# Reshaping an antibody Fv against an anti-anti-sigma factor

The target was an anti-anti-sigma factor from Nocardioides, or possibly one domain of it: MDEKPYAAAYDADQQVLFVAGSVDELAGPVFREDLAKHTGQHTASLVVDLSDVEFFPSLAVGVLAVAMRQCREAGAEIEVRAREGGIVARVLTICALPYTELPAT

The starting antibody Fv had these chains: VH: QVQLVQSGAEVKKPGASVKVSCKASGYTFTDYDINWMRQAPGQGLEWMGWIDPEDGETTYADKFQGRVTFTLDTSISTAYMELSRLRSDDTAVYYCARLLNFFEKKLLTKWGQGTLVTVSS VL: DVVMTQSPLSLPVTLGQPASISCRSSQSLVSSRGFTLLHWYLQKPGQSPQLLIYLVSVRAWGVPDRFSGSGSGTDFTLKISRVEAEDVGVYYCMQALQTPYTFGQGTKLEIK

Folding the sequences together gives this model.
């Protein structure tokens, strides 16, 4: 049994959406809805922490990129965080999406 | 806004008990554990334990096992800490804080304002 | 229990100068997922503690970038590049790897 399905938790005090597991084809729509919900439909800023994400395919990159653009157009910002040297950081670098590295242990 | 509002200061005699309340607002109460810490005057912070509001499970630091009880009233989003058989070295400010626990990211993200409990004869 | 040891315990600093606080744990704080569960809290005078830095080096929401954290395994450092008057208070490191969660003794930062 896979232990790493898509999971997310929002902390209103830190304004962070923590994401974990696999953002696969089934999770893509949920990821999009979580981003929309916690940005107030792309009008408020949000930190998106992807440091526990294990699979982040082109679909997930597309969902994230669209949300980042929509927030920027509304005067808000999504700040993306990823593990230094991790899979998500590599994917975001290849796709030329900005992110803040979280230091490796 | 996330808030944890604690009950007011208490003065107690040795041997008594005290019950401190911690009312949460601005988030889903059952999504975060409530932790209790204390801080004696001029001293550092000491963790006392936690309660999971989802199922009421508790963990107490060994030092307080048998003297402290954590309870909840989820209908009013409130946690309680009761410390019994008080002695003078229990004089401290008692804090509640909520713990975010997400895939081993364990963060005390918001603290209550603190409740001074003074134990004197 | 994991023992957390801070130094110095008292840190007078001239306004505008850097400050550095050391924290050492009695065992590694690295979790099975590779996160180091070391956090820093600031308790300003008359206030409850507030989260300052989590997971060694991640600034909490609203924390200015003059604060930075570093370290690995058992040795950690909090730095303030230029101390301001509002930075006065007691700084605590905390481990959240295992219960009981434990704090350092605190470092009281004061303006000279």
């Amino acid at each position: 049994m896979d232990e790493k399905p898509y999971a997310a938790a929002y902390d209103a005090d830190q304004q962070v959406l923590f994401v974990a597991g696999s953002v696969d084809e089934l999770a893509g729509p949920v990821f999009r809805e979580d981003l929309a919900k916690h940005t107030g439909q792309h009008t408020a800023s949000l930190v998106v922490d992807l440091s526990d994400v294990e699979f982040f395919p082109s679909l997930a990159v597309g969902v994230l990129a669209v949300a980042m653009r929509q927030c920027r157009e509304a005067g808000a910002e999504i700040e993306v965080r990823a593990r230094e040297g991790g899979i998500v950081a590599r994917v975001l670098t290849i796709c030329a999406l900005p992110y803040t590295e979280l230091p490796a242990t | 806004q996330v808030q944890l509002v604690q009950s007011g200061a208490e003065v107690k005699k040795p041997g008594a008990s005290v019950k401190v309340s911690c009312k949460a607002s601005g988030y889903t109460f059952t999504d975060y554990d409530i932790n209790w810490m204390r801080q004696a005057p001029g001293q550092g912070l000491e963790w006392m334990g936690w309660i999971d509001p989802e199922d009421g499970e508790t963990t107490y630091a060994d030092k307080f096992q048998g003297r402290v009880t954590f309870t909840l009233d989820t209908s009013i989003s409130t946690a309680y800490m009761e410390l019994s058989r008080l002695r003078s070295d229990d004089t401290a400010v008692y804090y509640c804080a909520r713990l975010l626990n997400f895939f081993e990211k364990k963060l005390l993200t918001k603290w209550g304002q603190g409740t001074l409990v003074t134990v004197s004869s | 229990d994991v023992v957390m040891t801070q130094s110095p315990l008292s840190l007078p600093v001239t306004l505008g100068q850097p400050a550095s606080i050391s924290c050492r744990s009695s065992q590694s704080l690295v979790s099975s997922r590779g996160f180091t569960l070391l956090h820093w809290y600031l308790q300003k005078p008359g206030q409850s503690p507030q989260l300052l830095i989590y997971l060694v080096s991640v600034r909490a929401w609203g924390v200015p970038d003059r604060f930075s954290g570093s370290g690995s395994g058992t040795d950690f450092t909090l730095k303030i590049s230029r101390v301001e008057a509002e930075d006065v208070g007691v700084y605590y490191c905390m481990q959240a790897l295992q219960t009981p969660y434990t704090f350092g003794q605190g470092t009281k930062l004061e303006i000279k």

The site spanned strands and adjoining loops of the target. A7, A9, F18 and A20 offered nonpolar surface, accompanied by acidic D11, D13 and D52, polar Q14 and Q15, basic R81 and R83, and P103 near the C-terminus.

All structures and binding effects here were computed, not measured, and may be mistaken. Antibody residues are marked HC (heavy chain) or LC (light chain) and numbered sequentially along each chain; unmarked residues are the target's. Each variant was compared with its template, the best design up to that point.

## 1. LC S57M

LC S57 lay in CDR-L2 of the starting Fv, which could not be placed reliably on the target. With methionine there, computed binding went up sharply, and the variant became the template. LC M57 rested against P103, suggesting that a longer, nonpolar side chain helped seat the antibody by reaching the proline ring.

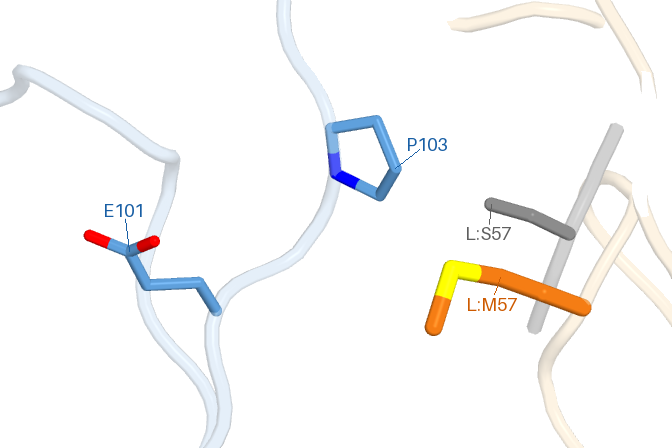
LC S57M, with the old side chain gray, the new one orange, and target E101 and P103 blue. Here and below, any dashes link polar atoms that lie close in one sampled model; some don't hold up in repeat predictions, and the text doesn't count them.

## 2. HC F102M/F103L and LC Y54Q/W61V

In CDR-H3, HC F102 covered A7–A9 and F18–A20, while HC F103 touched A7 and A20. Framework LC Y54 grazed Q14 and V16, and LC W61 in CDR-L2 packed and hydrogen-bonded with Q14 and Q15. Computed binding went down steeply. No dependable binding mode remained, possibly for want of broad aromatic surfaces, though no single mutation could be blamed.

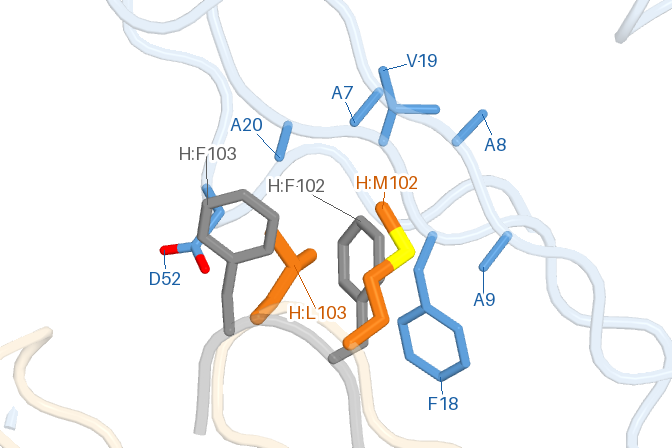
HC F102M/F103L beside A7–A9, F18–A20 and D52.

## 3. LC R33K

LC R33 in CDR-L1 formed a salt bridge with D52 and a backbone hydrogen bond with R83, close to the positive charges of K4 and R83. Lysine was expected to reduce affinity greatly, and the antibody's placement became uncertain. Since the charge was preserved, arginine's reach or its flat, multi-donor guanidinium group probably mattered.

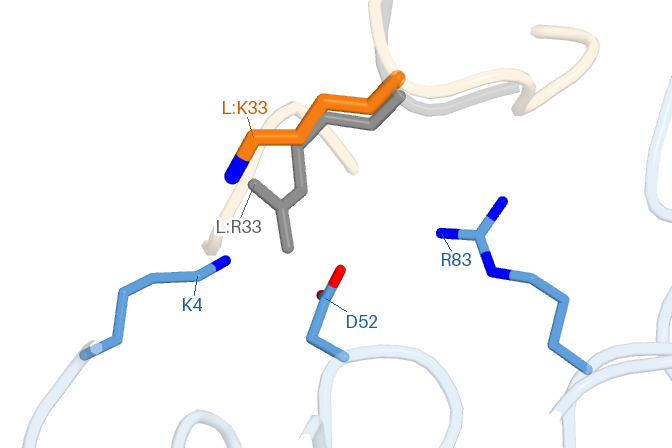
LC R33K among K4, D52 and R83.

## 4. HC F102Q

This mutation replaced only the ring covering A7–A9 and F18–A20. Computed binding went far down, leaving no well-defined complex. A flexible polar amide was presumably a poor match for this alanine-rich surface.

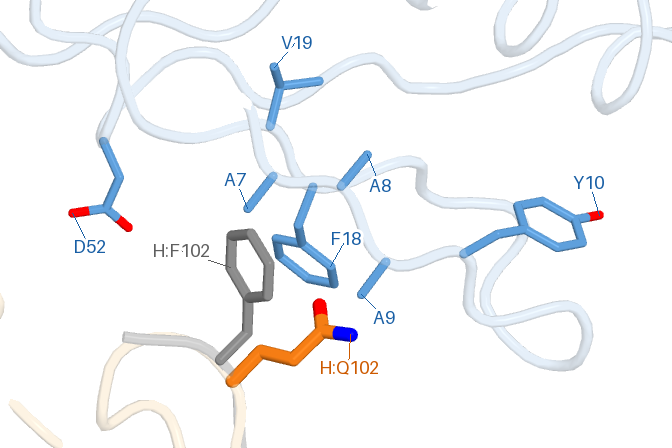
HC F102Q overlaid on the template's pose, near A7–Y10, F18 and V19.

## 5. LC F35Y

LC F35 in CDR-L1 lay against S51 and R83. Adding a hydroxyl was expected to enhance affinity, and the mutation was kept. LC Y35 hydrogen-bonded to S51, D52 and R83 and packed against the latter two, so it seemed to satisfy polar neighbors without sacrificing the ring. Meanwhile, HC F103 traded A7 for D52, and HC K105 lost its links to D49 and S51.

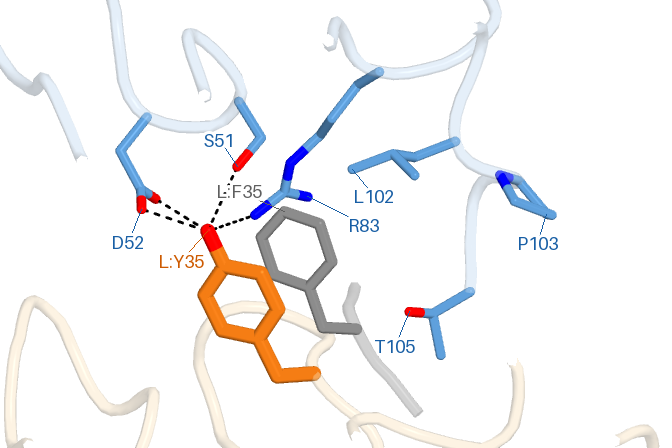
LC F35Y with S51, D52 and R83.

## 6. LC G34R

The adjacent LC G34 made a backbone hydrogen bond with T105. Computed binding went up with arginine, which joined the template. The contacts did not explain the gain: LC R34 only brushed R83 and T105, and LC Y35 lost its bond to S51. LC R33 no longer sat close to the charge of R83, however, which may have eased repulsion.

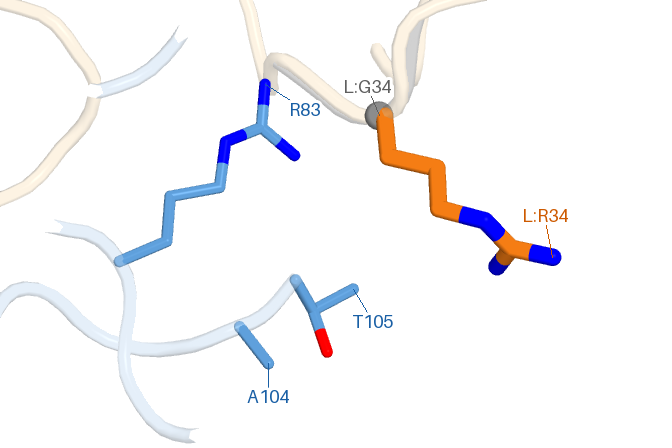
LC G34R near R83, A104 and T105.

## 7. HC L99M/N101E/K106R and LC W61F

The three CDR-H3 residues had no persistent target contacts, whereas LC W61 touched Q14, Q15, S45 and V47. Together the mutations were expected to enhance affinity, and all were carried forward. LC F61 retained the packing with Q14 and Q15 and the backbone bond to Q14. The new HC residues still did not engage the target, and HC K110 lost a salt bridge to D13, so the source of the benefit remained unclear.

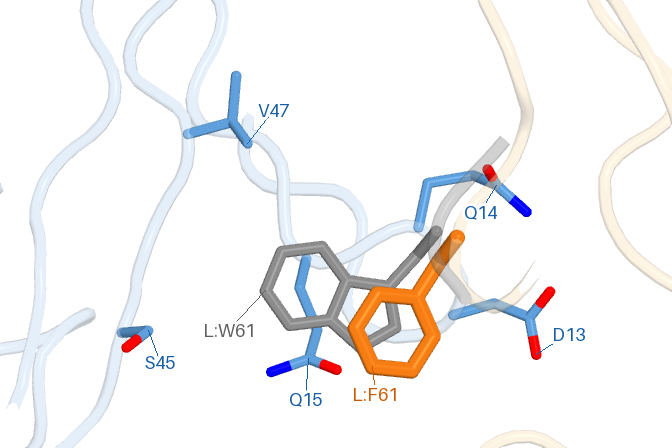
LC W61F beside D13–Q15, S45 and V47.

## 8. HC Y32D/T109V and LC R34Y/F61D

HC Y32 in CDR-H1 hydrogen-bonded to the Y10 backbone, and HC T109 in CDR-H3 bonded to D11 and touched Q14. LC R34 skimmed R83 and T105, while LC F61 leaned on Q14 and Q15. Computed binding went down heavily, and no reliable pose emerged. Lost packing or new carboxylates near acidic D11 and D13 could have contributed, but the effects were inseparable.

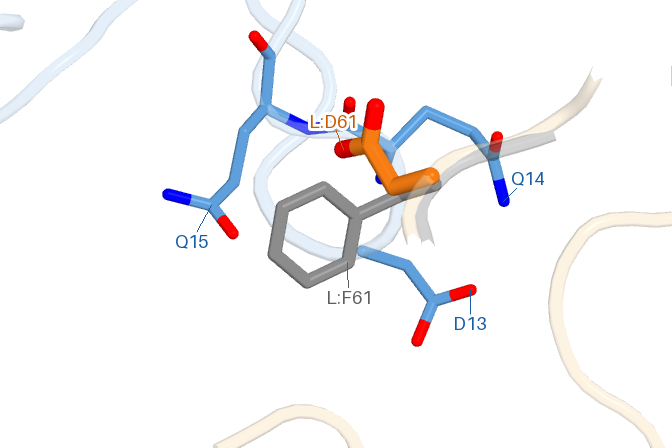
LC F61D overlaid on the template's pose, near D13–Q15.

## 9. HC F102Q

Glutamine was tried again in the updated template, where HC F102 still spanned A7–A9 and F18–A20. It was expected to reduce affinity severely. This time the complex stayed defined, with HC Q102 touching only A9. HC F103 left D52 for A7 and F18 but apparently could not make up for the missing ring.

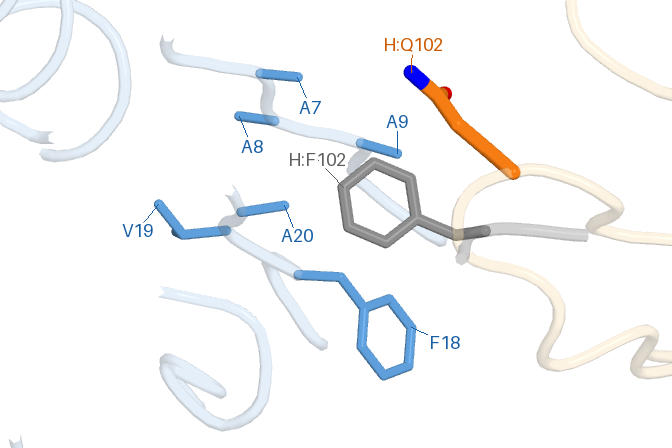
HC F102Q against A7–A9 and F18–A20.

## 10. HC Y32T

Threonine replaced the tyrosine that bonded to the Y10 backbone. Computed binding was essentially unchanged, and the template stood. HC T32 made no lasting contact, HC T109 lost its bond to D11, and HC L100 gained packing there. The lost hydrogen bonds were probably either modest contributors or offset by that packing.

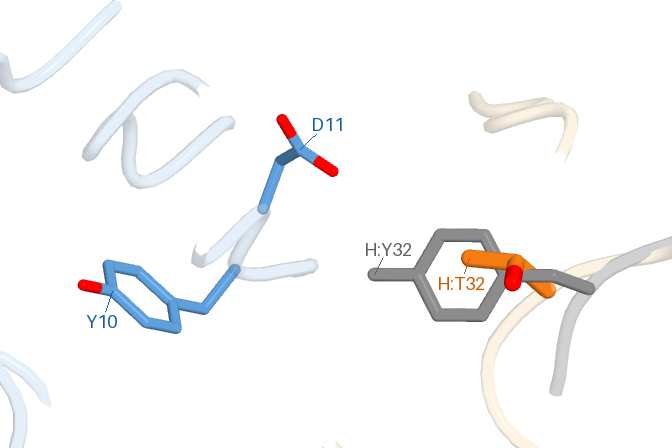
HC Y32T with Y10 and D11.

## 11. HC K105Y

HC K105 in CDR-H3 lay along F18 and formed a salt bridge with D52. With tyrosine, computed binding went down sharply. HC Y105 still met F18 and hydrogen-bonded to D49 and S51, but the salt bridge disappeared, as did packing between LC Y35 and D52 and between HC F102 and V19. Neutral hydrogen bonds seemed a poor substitute for positive charge in this acidic neighborhood.

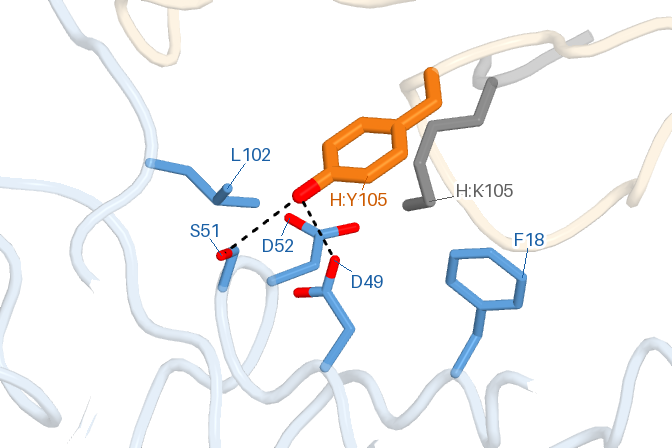
HC K105Y among F18, D49, S51 and D52.

## 12. HC Y32F/R98M/F102Y/F103T

HC Y32 bonded to Y10, and HC R98 in CDR-H3 paired with D11. HC F102 covered the alanine-rich patch, and HC F103 touched A20 and D52. The combination was expected to reduce affinity and was not kept. HC F32 packed along A9–D11, HC M98 scarcely reached D11, and HC T103 retained only D52. HC Y102 bonded to the A8 and A9 backbone but lost F18 and V19. The forfeited salt bridge and nonpolar packing may have outweighed the new contacts.

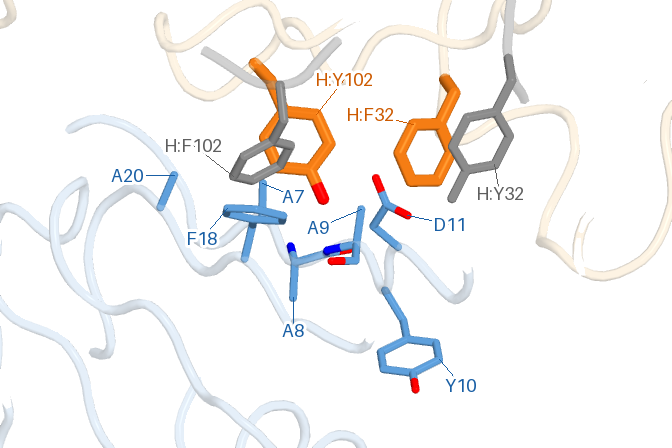
HC Y32F/F102Y near A7–D11, F18 and A20.

## 13. LC F61Y

LC F61 packed against Q14 and Q15, with a backbone bond to Q14. Tyrosine left computed binding about level, so phenylalanine stayed. LC Y61 preserved those contacts and added a hydrogen bond to Q15, perhaps worth little more than the bonds to water it replaced.

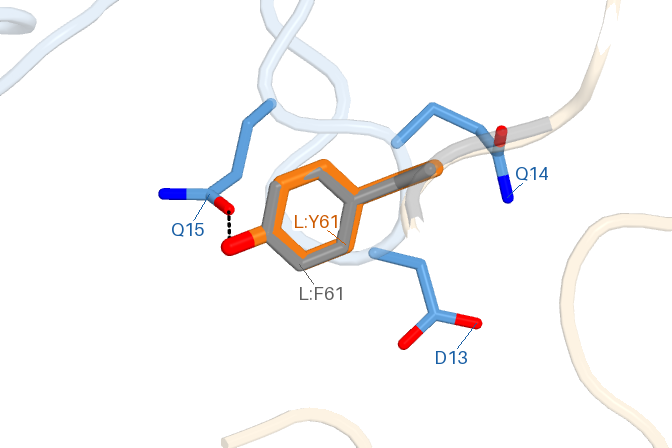
LC F61Y alongside D13–Q15.

## 14. HC Y32F/L100W/L107F and LC R33S

HC Y32 bonded to Y10; in CDR-H3, HC L100 pressed on F18 and HC L107 grazed it. LC R33 engaged D52 and R83. Computed binding went down by a wide margin. HC W100 reached D11 and F18, but HC F107 and LC S33 made only glancing contacts, and HC F32 had no steady partner. The LC salt bridge to D52 was gone, and HC T109 lost D11 and Q14. Either loss could have contributed.

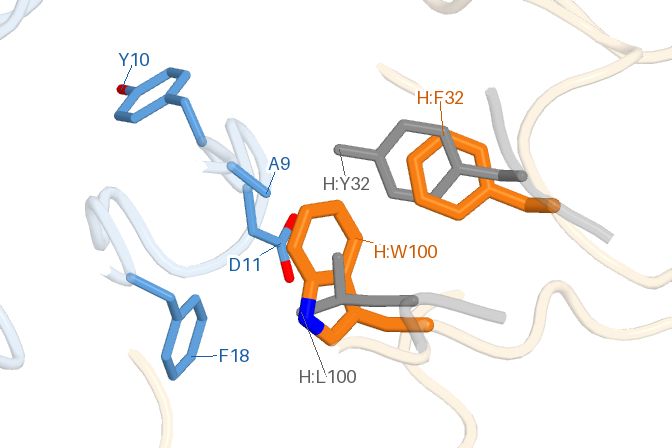
HC Y32F/L100W beside A9–D11 and F18.

## 15. LC Y54F

In this template, framework LC Y54 hydrogen-bonded to R81. Removing its hydroxyl was expected to reduce affinity drastically. LC F54 merely brushed Q14 and R81, implying that the ring served largely to position that hydroxyl.

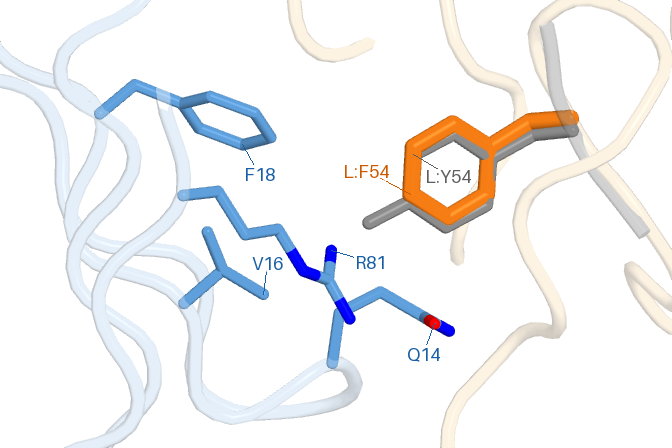
LC Y54F with Q14, V16, F18 and R81.

## The resulting design and the target's preferences

The best design was variant 7, which carried HC L99M/N101E/K106R and LC G34R/F35Y/S57M/W61F and far exceeded the start in computed binding.

Its sequences were: VH: QVQLVQSGAEVKKPGASVKVSCKASGYTFTDYDINWMRQAPGQGLEWMGWIDPEDGETTYADKFQGRVTFTLDTSISTAYMELSRLRSDDTAVYYCARMLEFFEKRLLTKWGQGTLVTVSS VL: DVVMTQSPLSLPVTLGQPASISCRSSQSLVSSRRYTLLHWYLQKPGQSPQLLIYLVMVRAFGVPDRFSGSGSGTDFTLKISRVEAEDVGVYYCMQALQTPYTFGQGTKLEIK

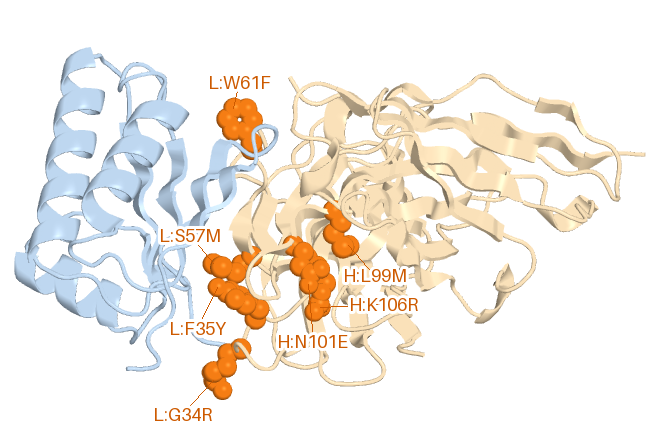
The final complex, with the target pale blue, the antibody pale orange and mutated side chains as orange spheres.

The predictions favored a nonpolar anchor supported by specific polar contacts. Phenylalanine at HC 102 covered A7–A9 and F18–A20, flanked by HC L100 and HC F103. Around D52, they favored lysine at HC 105, arginine at LC 33 and tyrosine at LC 35. Tyrosine at LC 54 supplied a hydroxyl for R81, and methionine at LC 57 supplied packing for P103. Arginine was preferred to glycine at LC 34 despite little direct contact. LC 61 accepted phenylalanine or tyrosine, and HC 32 tolerated threonine. HC R98 and HC T109 engaged D11 but were never varied alone.

The changes to avoid, by these predictions, were a polar amide at HC 102, a neutral ring at HC 105, loss of the LC 54 hydroxyl, and even the conservative lysine at LC 33. Added hydrogen bonds were favored when existing packing survived, as at LC 35, but even then they did not guarantee a gain.